The site on human RNA ligase 1 (RLIG1) posed a problem of polar recognition. Much of it lay in loops, where arginines and lysines mingled with small polar residues and a few nonpolar ones, beside a helical stretch bearing a tryptophan and an aspartate. Water interacts well with such a surface, and a binder has to compensate for the water it displaces.

The target sequence was: MKRLGSVQRKMPCVFVTEVKEEPSSKREHQPFKVLATETVSHKALDADIYSAIPTEKVDGTCCYVTTYKDQPYLWARLDRKPNKQAEKRFKNFLHSKENPKEFFWNVEEDFKPAPECWIPAKETEQINGNPVPDENGHIPGWVPVEKNNKQYCWHSSVVNYEFEIALVLKHHPDDSGLLEISAVPLSDLLEQTLELIGTNINGNPYGLGSKKHPLHLLIPHGAFQIRNLPSLKHNDLVSWFEDCKEGKIEGIVWHCSDGCLIKVHRHHLGLCWPIPDTYMNSRPVIINMNLNKCDSAFDIKCLFNHFLKIDNQKFVRLKDIIFDV

The starting binder, a nanobody of 123 residues, was: EVQLVESGGGLVQPGGSLRLSCAASGFTFDDYTMGWFRQAPGQEREFVALISWNSGDTDYSDSARGRFTISRDNAKNTVYLQMNSLKPEDTGVYFCAAKLHSDWYTPSKYDYWGQGTQVTVSS

Predicted complex (target, then binder):
Amino acid sequence: MKRLGSVQRKMPCVFVTEVKEEPSSKREHQPFKVLATETVSHKALDADIYSAIPTEKVDGTCCYVTTYKDQPYLWARLDRKPNKQAEKRFKNFLHSKENPKEFFWNVEEDFKPAPECWIPAKETEQINGNPVPDENGHIPGWVPVEKNNKQYCWHSSVVNYEFEIALVLKHHPDDSGLLEISAVPLSDLLEQTLELIGTNINGNPYGLGSKKHPLHLLIPHGAFQIRNLPSLKHNDLVSWFEDCKEGKIEGIVWHCSDGCLIKVHRHHLGLCWPIPDTYMNSRPVIINMNLNKCDSAFDIKCLFNHFLKIDNQKFVRLKDIIFDV
Amino acid sequence: EVQLVESGGGLVQPGGSLRLSCAASGFTFDDYTMGWFRQAPGQEREFVALISWNSGDTDYSDSARGRFTISRDNAKNTVYLQMNSLKPEDTGVYFCAAKLHSDWYTPSKYDYWGQGTQVTVSS
């Protein structure tokens, strides 16, 4: 039985890519610097891409649920990047066409110290007590989303640690054409990665909420499986993204049987994103909080309370959700 | 032998309603997305509505949304288009189309086509 993977590391493209440096100016809009060729990558073939589970790549920010202070907690993605001197050394090494895994990193000198409470991505290799940077020279990791940290206020809006719940968007269990927003126990999300979307995330490509009444949601990675993907050919995927209802998405993430995650983004194929009529907004959504409305433990301003006031309502599209405030 | 046979077209006044039907045979109906397309004289076929092979998801063109409803009856191998609040610009030949396992807006992607039924909206 195939399992959905966890987004712990940067995902390689399904196709061999070419990096193109194009001038950036107001008169020359060249939105793409990395373009896919027509060749399926060796990494994709080695991972048996043709048997993988294709899923919607959701445009948001990556989150993770794991234990912190003896309870399930939401964690925000924070990748550590090398300082300028180390980055220059790395770029010079790559120009000699040498294997990036053979580059010598001195992590204590090449990186700033890890932020407080930061943890490396799951299964990160350690050498002499230091995490090993990936092929891009980055150290993926996570920081806990603490309630009063204003840097992560939008992450905090989708969780309540007192009740150990999160606001989650998935397919309705009885109808895959219907979306469902519910409060989900954080314990059910343990060791999963999720995408945070909404009003204040990445320019709000899905059009959720408003400045006065922000709306944010968590989507477990792999929650929206693609059932009608054409053959894995460049031209077929371009046509699918442009002219298929289910193709009105940012990209595709393949979940391979070995746990490898492989992607393609619209911009890899020379296509635009965001777009006005997304697949996310082509389906109705029902609010099913599964919480007792007689429990008035929520702050009147919090997102959970706003959703409770519209519990059991159905909206034609996700972006049509309006709070009764 | 695959066949798609449309019916239910006709002449109707602006603001009126029509219900189109498309009877399908010769393929496993449940595996196909069914679509309605229309063609005005001198124009290319344009997307009107689709209903997905899986779970019955639907989508509509901007001009049809809110006025037209596509539905299917898998037991009868039939797809329907309920057209309400009809306008003169809805006039044209309406075609039923079928596509295996995919929801396309593009006419050239569909595998099978009916011969069409005329809809005329005139005062």

Every structure and outcome below was computed, and none was confirmed by experiment. Residues are numbered sequentially along each chain, without an antibody scheme. Each design was compared with its parent, the best binder up to that point. The first parent, the starting nanobody, could not be placed reliably on the target.

## Design 1: N54->H and S55->G

In the variant with N54->H and S55->G, predicted binding was as poor as in the parent. These substitutions gave the binder's CDR2 loop an imidazole ring and a more flexible backbone, but its position on the target remained uncertain. Neither was kept.

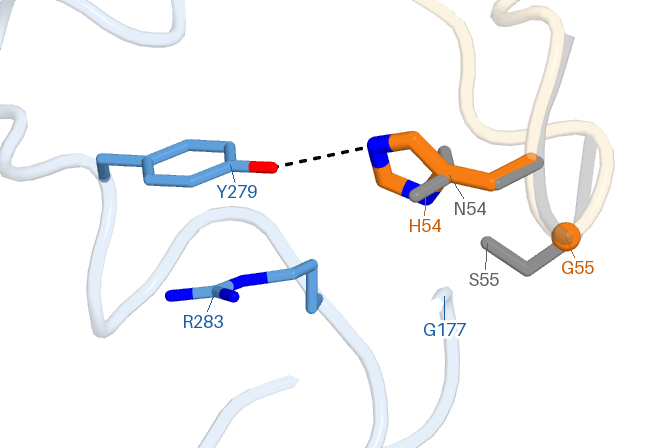
N54->H and S55->G with target G177, Y279 and R283, the parent overlaid on the new pose, with old side chains gray, new ones orange and target residues blue. Only one of the repeated predictions is pictured each time, with dashes for its possible hydrogen bonds; the text goes by what most predictions agree on, which may be fewer bonds.

## Design 2: S52->N, N54->D and D103->E

When S52->N, N54->D and D103->E were introduced, the computed verdict was no change. CDR2 gained a negative charge and an acid in CDR3 grew longer, yet no trustworthy contacts emerged to interpret. The parent stayed.

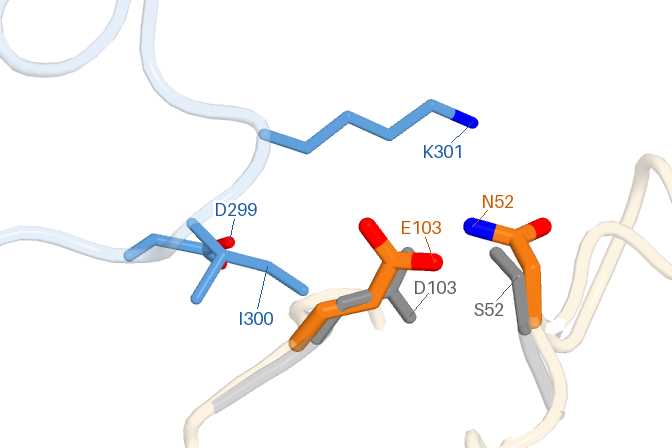
D103->E and S52->N with target D299, I300 and K301, the parent overlaid on the new pose.

## Design 3: N54->S, S55->G and L100->Y

The mutant combining N54->S, S55->G and L100->Y was classed as affinity-neutral in the prediction. Smaller side chains in CDR2 and an aromatic one in CDR3 still left the binder without a settled placement, and the design was set aside.

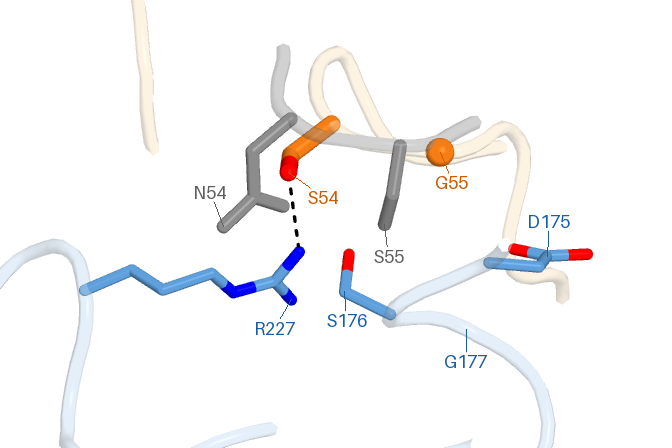
N54->S and S55->G with target D175, S176, G177 and R227.

## Design 4: N54->D, S102->A and D103->E

Together, N54->D, S102->A and D103->E seemed neutral for modelled binding. Adding an acid to CDR2, while removing a hydroxyl and lengthening an acid in CDR3, produced no credible complex. The starting nanobody remained the parent.

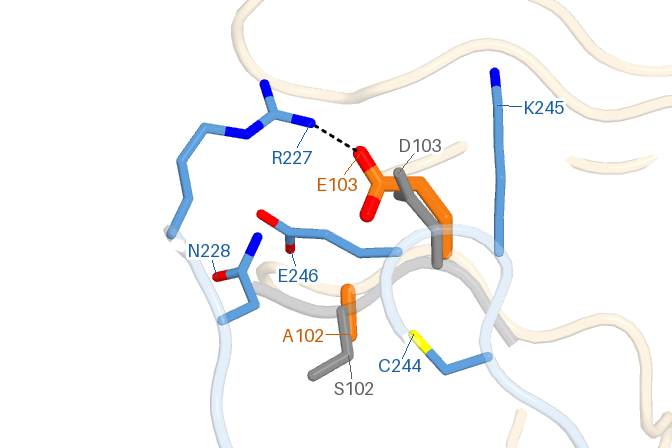
D103->E and S102->A with target R227, N228, C244, K245 and E246.

## Design 5: D30->R, N54->S and S55->G

The D30->R, N54->S and S55->G substitutions helped predicted binding, and all were carried forward. A defined complex appeared, in which binder S54 hydrogen-bonded to target R227. Binder D103 formed a salt bridge with the same arginine and lay against target K245, sharing a main-chain hydrogen bond with it.

Neither G55 nor R30, in the binder's CDR1, touched the target consistently. The same CDR2 pair had achieved nothing alongside L100->Y in design 3, so either replacing D30 mattered or that tyrosine had masked a benefit. The contacts could not settle which.

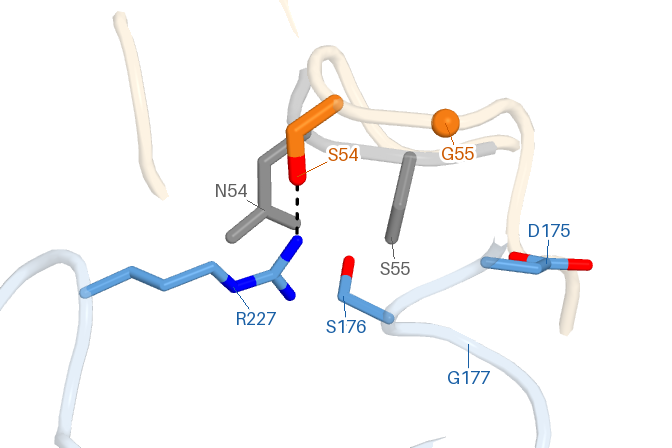
N54->S and S55->G with target R227 and the D175, S176 and G177 stretch.

## Design 6: R30->D, D103->E and K109->Y

R30->D, D103->E and K109->Y presumably made the binder inferior to the parent, judging by the prediction, and were discarded. In the parent, binder D103 had engaged target R227 and K245, while binder K109 only grazed target S239. The variant could no longer be positioned with confidence. A longer acid might have disturbed CDR3, but the restored aspartate or the new tyrosine could equally have been responsible.

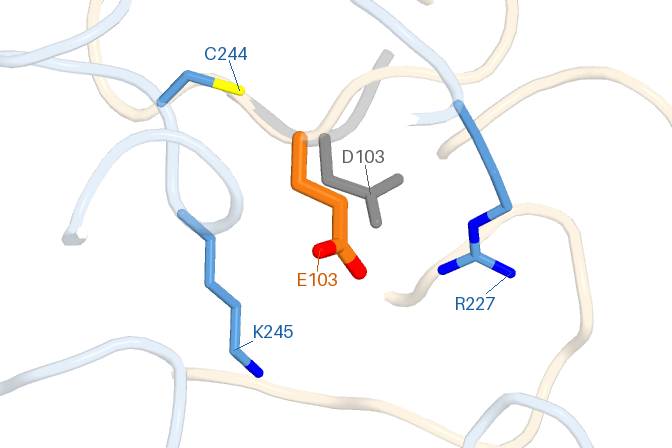
D103->E with target R227, C244 and K245.

## Design 7: R30->D and T58->Y

In the variant with R30->D and T58->Y, the modelled bond with the target was weaker than in the parent. Binder T58, in CDR2, had used its backbone to hydrogen-bond to target K245, and a bulky tyrosine may have shifted that backbone. However, this design and the previous one both restored D30 and both lost a reliable placement, which also cast suspicion on the aspartate. The parent was retained.

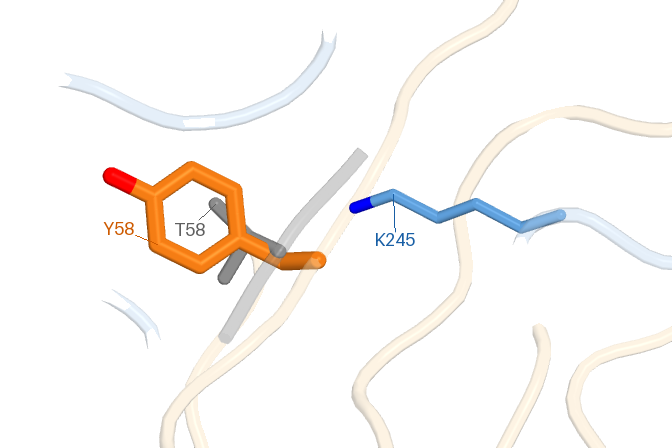
T58->Y with target K245.

## Design 8: R30->S, D57->N and S102->M

With R30->S, D57->N and S102->M introduced, the predicted verdict was improvement, and this design became the parent. Binder D57 had only brushed target G177, K245 and R283, whereas the neutral N57 rested against G177. Binder S102 had scarcely reached target N228, whereas M102 lay across N228, L229 and P230, plausibly because a long, flexible, nonpolar side chain could follow that loop. Binder H101 also settled against N228, although S54 lost its hydrogen bond to target R227.

No substitution could be credited alone. Binder S30, like the arginine before it, made no lasting contact, and the gain suggested that a positive charge there was dispensable.

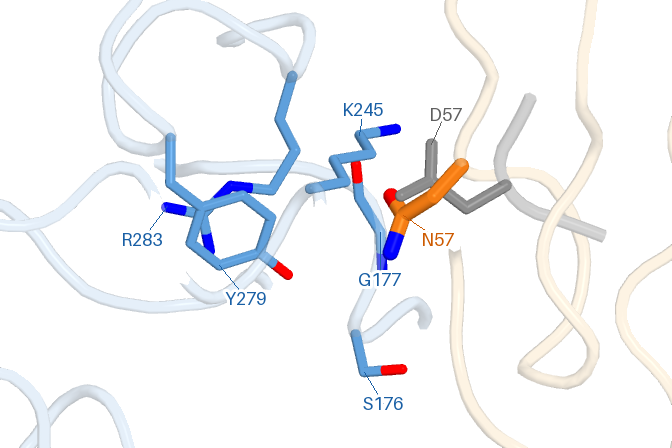
D57->N with target S176, G177, K245, Y279 and R283.

## Design 9: D31->R and D103->E

The mutant carrying D31->R and D103->E was predicted to be strongly affinity-reducing and was dropped. Binder D31 had made no persistent contact, while D103 had held the backbone of target K245. Afterwards, no dependable complex remained. The charge reversal in CDR1 could have acted indirectly, but this design alone could not separate it from the longer acid.

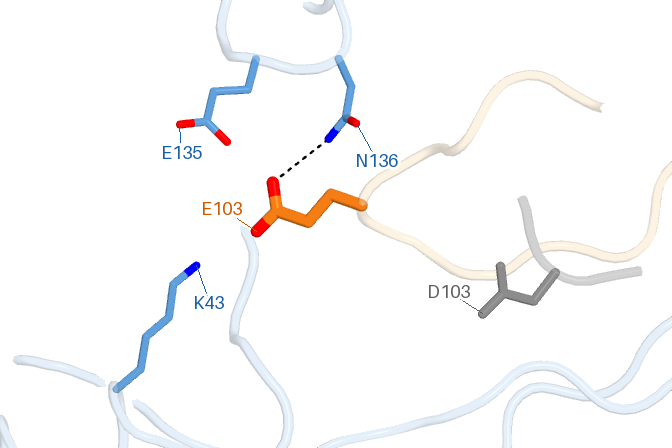
D103->E with target K43, E135 and N136, the parent overlaid on the new pose.

## Design 10: S54->D

On its own, S54->D seemed neutral for computed binding. An acid near target R227 offered complementary charge, yet the aspartate only skimmed the arginine, as the serine had. Elsewhere, binder T106 came to rest on target D243 while binder H101 lost its packing against target N228, perhaps an even trade. The parent was unchanged.

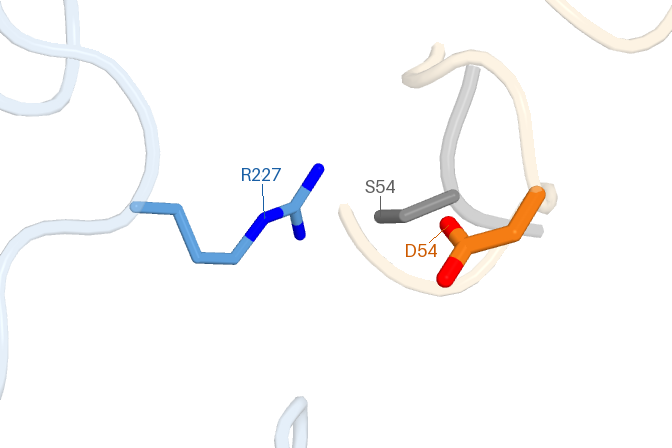
S54->D with target R227, the parent overlaid on the new pose.

## Design 11: N57->W and D59->E

The N57->W and D59->E substitutions hurt predicted binding severely and were not kept. Binder N57 had fitted against target G177, and binder D59 against target K245. With both CDR2 side chains enlarged, the binding mode became uncertain. An indole may have been too large for a close approach to the glycine, or the longer acid may have sat poorly beside the lysine.

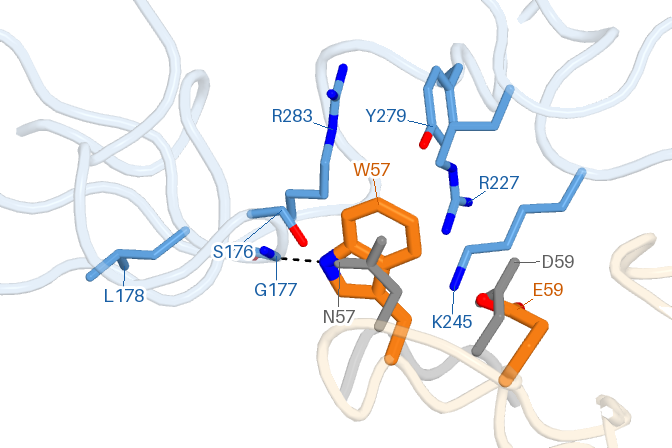
N57->W and D59->E with target residues including G177, R227, K245 and R283.

## Design 12: S54->D and D103->E

S54->D and D103->E left the binder roughly on par with the parent in expected affinity. Where binder S54 had made only glancing contact, D54 formed a salt bridge with target R227. Binder E103 bridged to R227 too, while preserving the main-chain hydrogen bond and packing with target K245. As in design 10, binder T106 gained packing and H101 lost it.

The salt bridges brought no clear benefit, possibly because the acids competed for the same arginine, and the parent stayed. Glutamate was tolerated here, which pointed toward D31->R as the likelier cause of the loss in design 9.

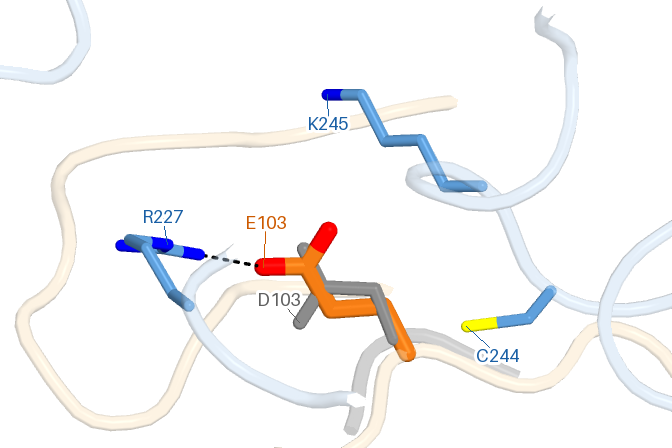
D103->E with target R227, C244 and K245.

## Design 13: S54->D and G55->S

In the variant with S54->D and G55->S, predicted binding was far stronger than in the parent, and both were carried forward. Binder D54 replaced the serine's faint contact with a salt bridge to target R227. Binder S55 lightly touched target G177, where the glycine had made no regular contact. Binder N57 gained a hydrogen bond to the G177 backbone, and binder T106 leaned on target D243.

This design differed from design 10 only at position 55, so the serine made the difference in this background. Since it contacted so little, it probably acted by restraining CDR2 and aligning its neighbours. Context mattered, because D54 and S55 had also occurred together in designs 2 and 4 without benefit.

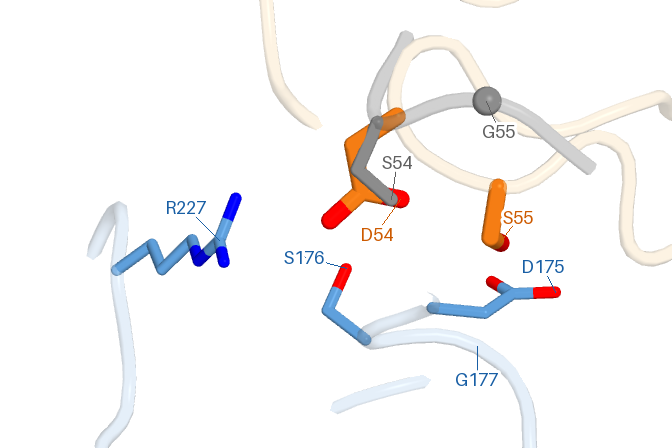
S54->D and G55->S with target D175, S176, G177 and R227.

## Design 14: W53->Y

When W53->Y was introduced, the computed verdict for binding was impairment. Both rings made only marginal contact with target R227 and N228, but the neighbouring interactions suffered. Binder D54 lost its salt bridge to R227, H101 its backbone hydrogen bond to N228, and T106 its packing against target D243. The larger tryptophan may have braced the binding loops, and it was retained.

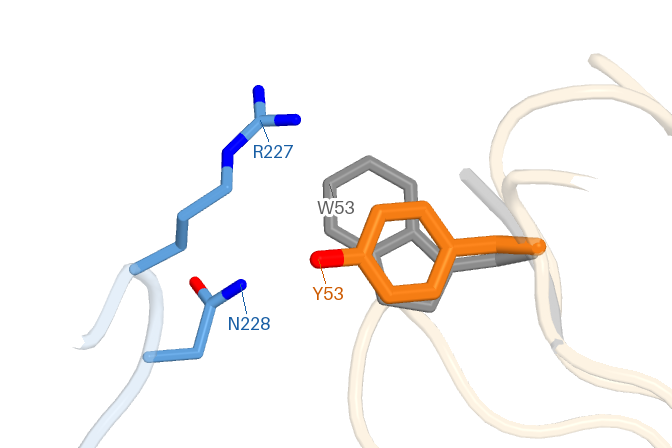
W53->Y with target R227 and N228.

## The best design and its lessons

Design 13 was the best overall. It differed from the start by D30->S, N54->D, D57->N and S102->M and was predicted to bind far better, although its interface was modelled with only moderate confidence.

Its sequence was: EVQLVESGGGLVQPGGSLRLSCAASGFTFSDYTMGWFRQAPGQEREFVALISWDSGNTDYSDSARGRFTISRDNAKNTVYLQMNSLKPEDTGVYFCAAKLHMDWYTPSKYDYWGQGTQVTVSS

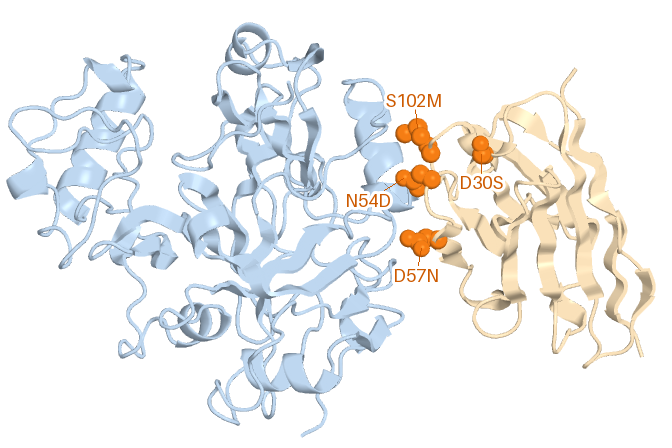
The whole final complex, with the target pale blue, the binder pale orange and side chains that differ from the start as orange spheres.

The predictions favored a CDR3 that combined main-chain hydrogen bonds with broad packing. Binder H101 bonded through its backbone to target N228, which the flexible, nonpolar M102 also covered. Binder D103 and Y105 paired with the backbones of target K245 and D243, respectively. The binder's aromatic W104 lay on target S239, W240, D243 and C244, and Y105 on D243, C244, K245 and K248, while the small, polar T106 hydrogen-bonded to D243. Binder positions 101 and 104 to 106 were never varied, so their value was inferred from contacts alone.

In CDR2, the predictions favored tryptophan at 53, an aspartate at 54 facing target R227 and supported by serine at 55, and a compact amide at 57 against target G177. They disfavored tyrosine at 53 and, with less certainty because other substitutions came along, larger side chains at 57 to 59, aspartate at 30 and arginine at 31. Adding acid near target R227 was not enough by itself: the largest predicted gain from a single design came when that salt bridge formed together with a hydrogen bond to the target's backbone.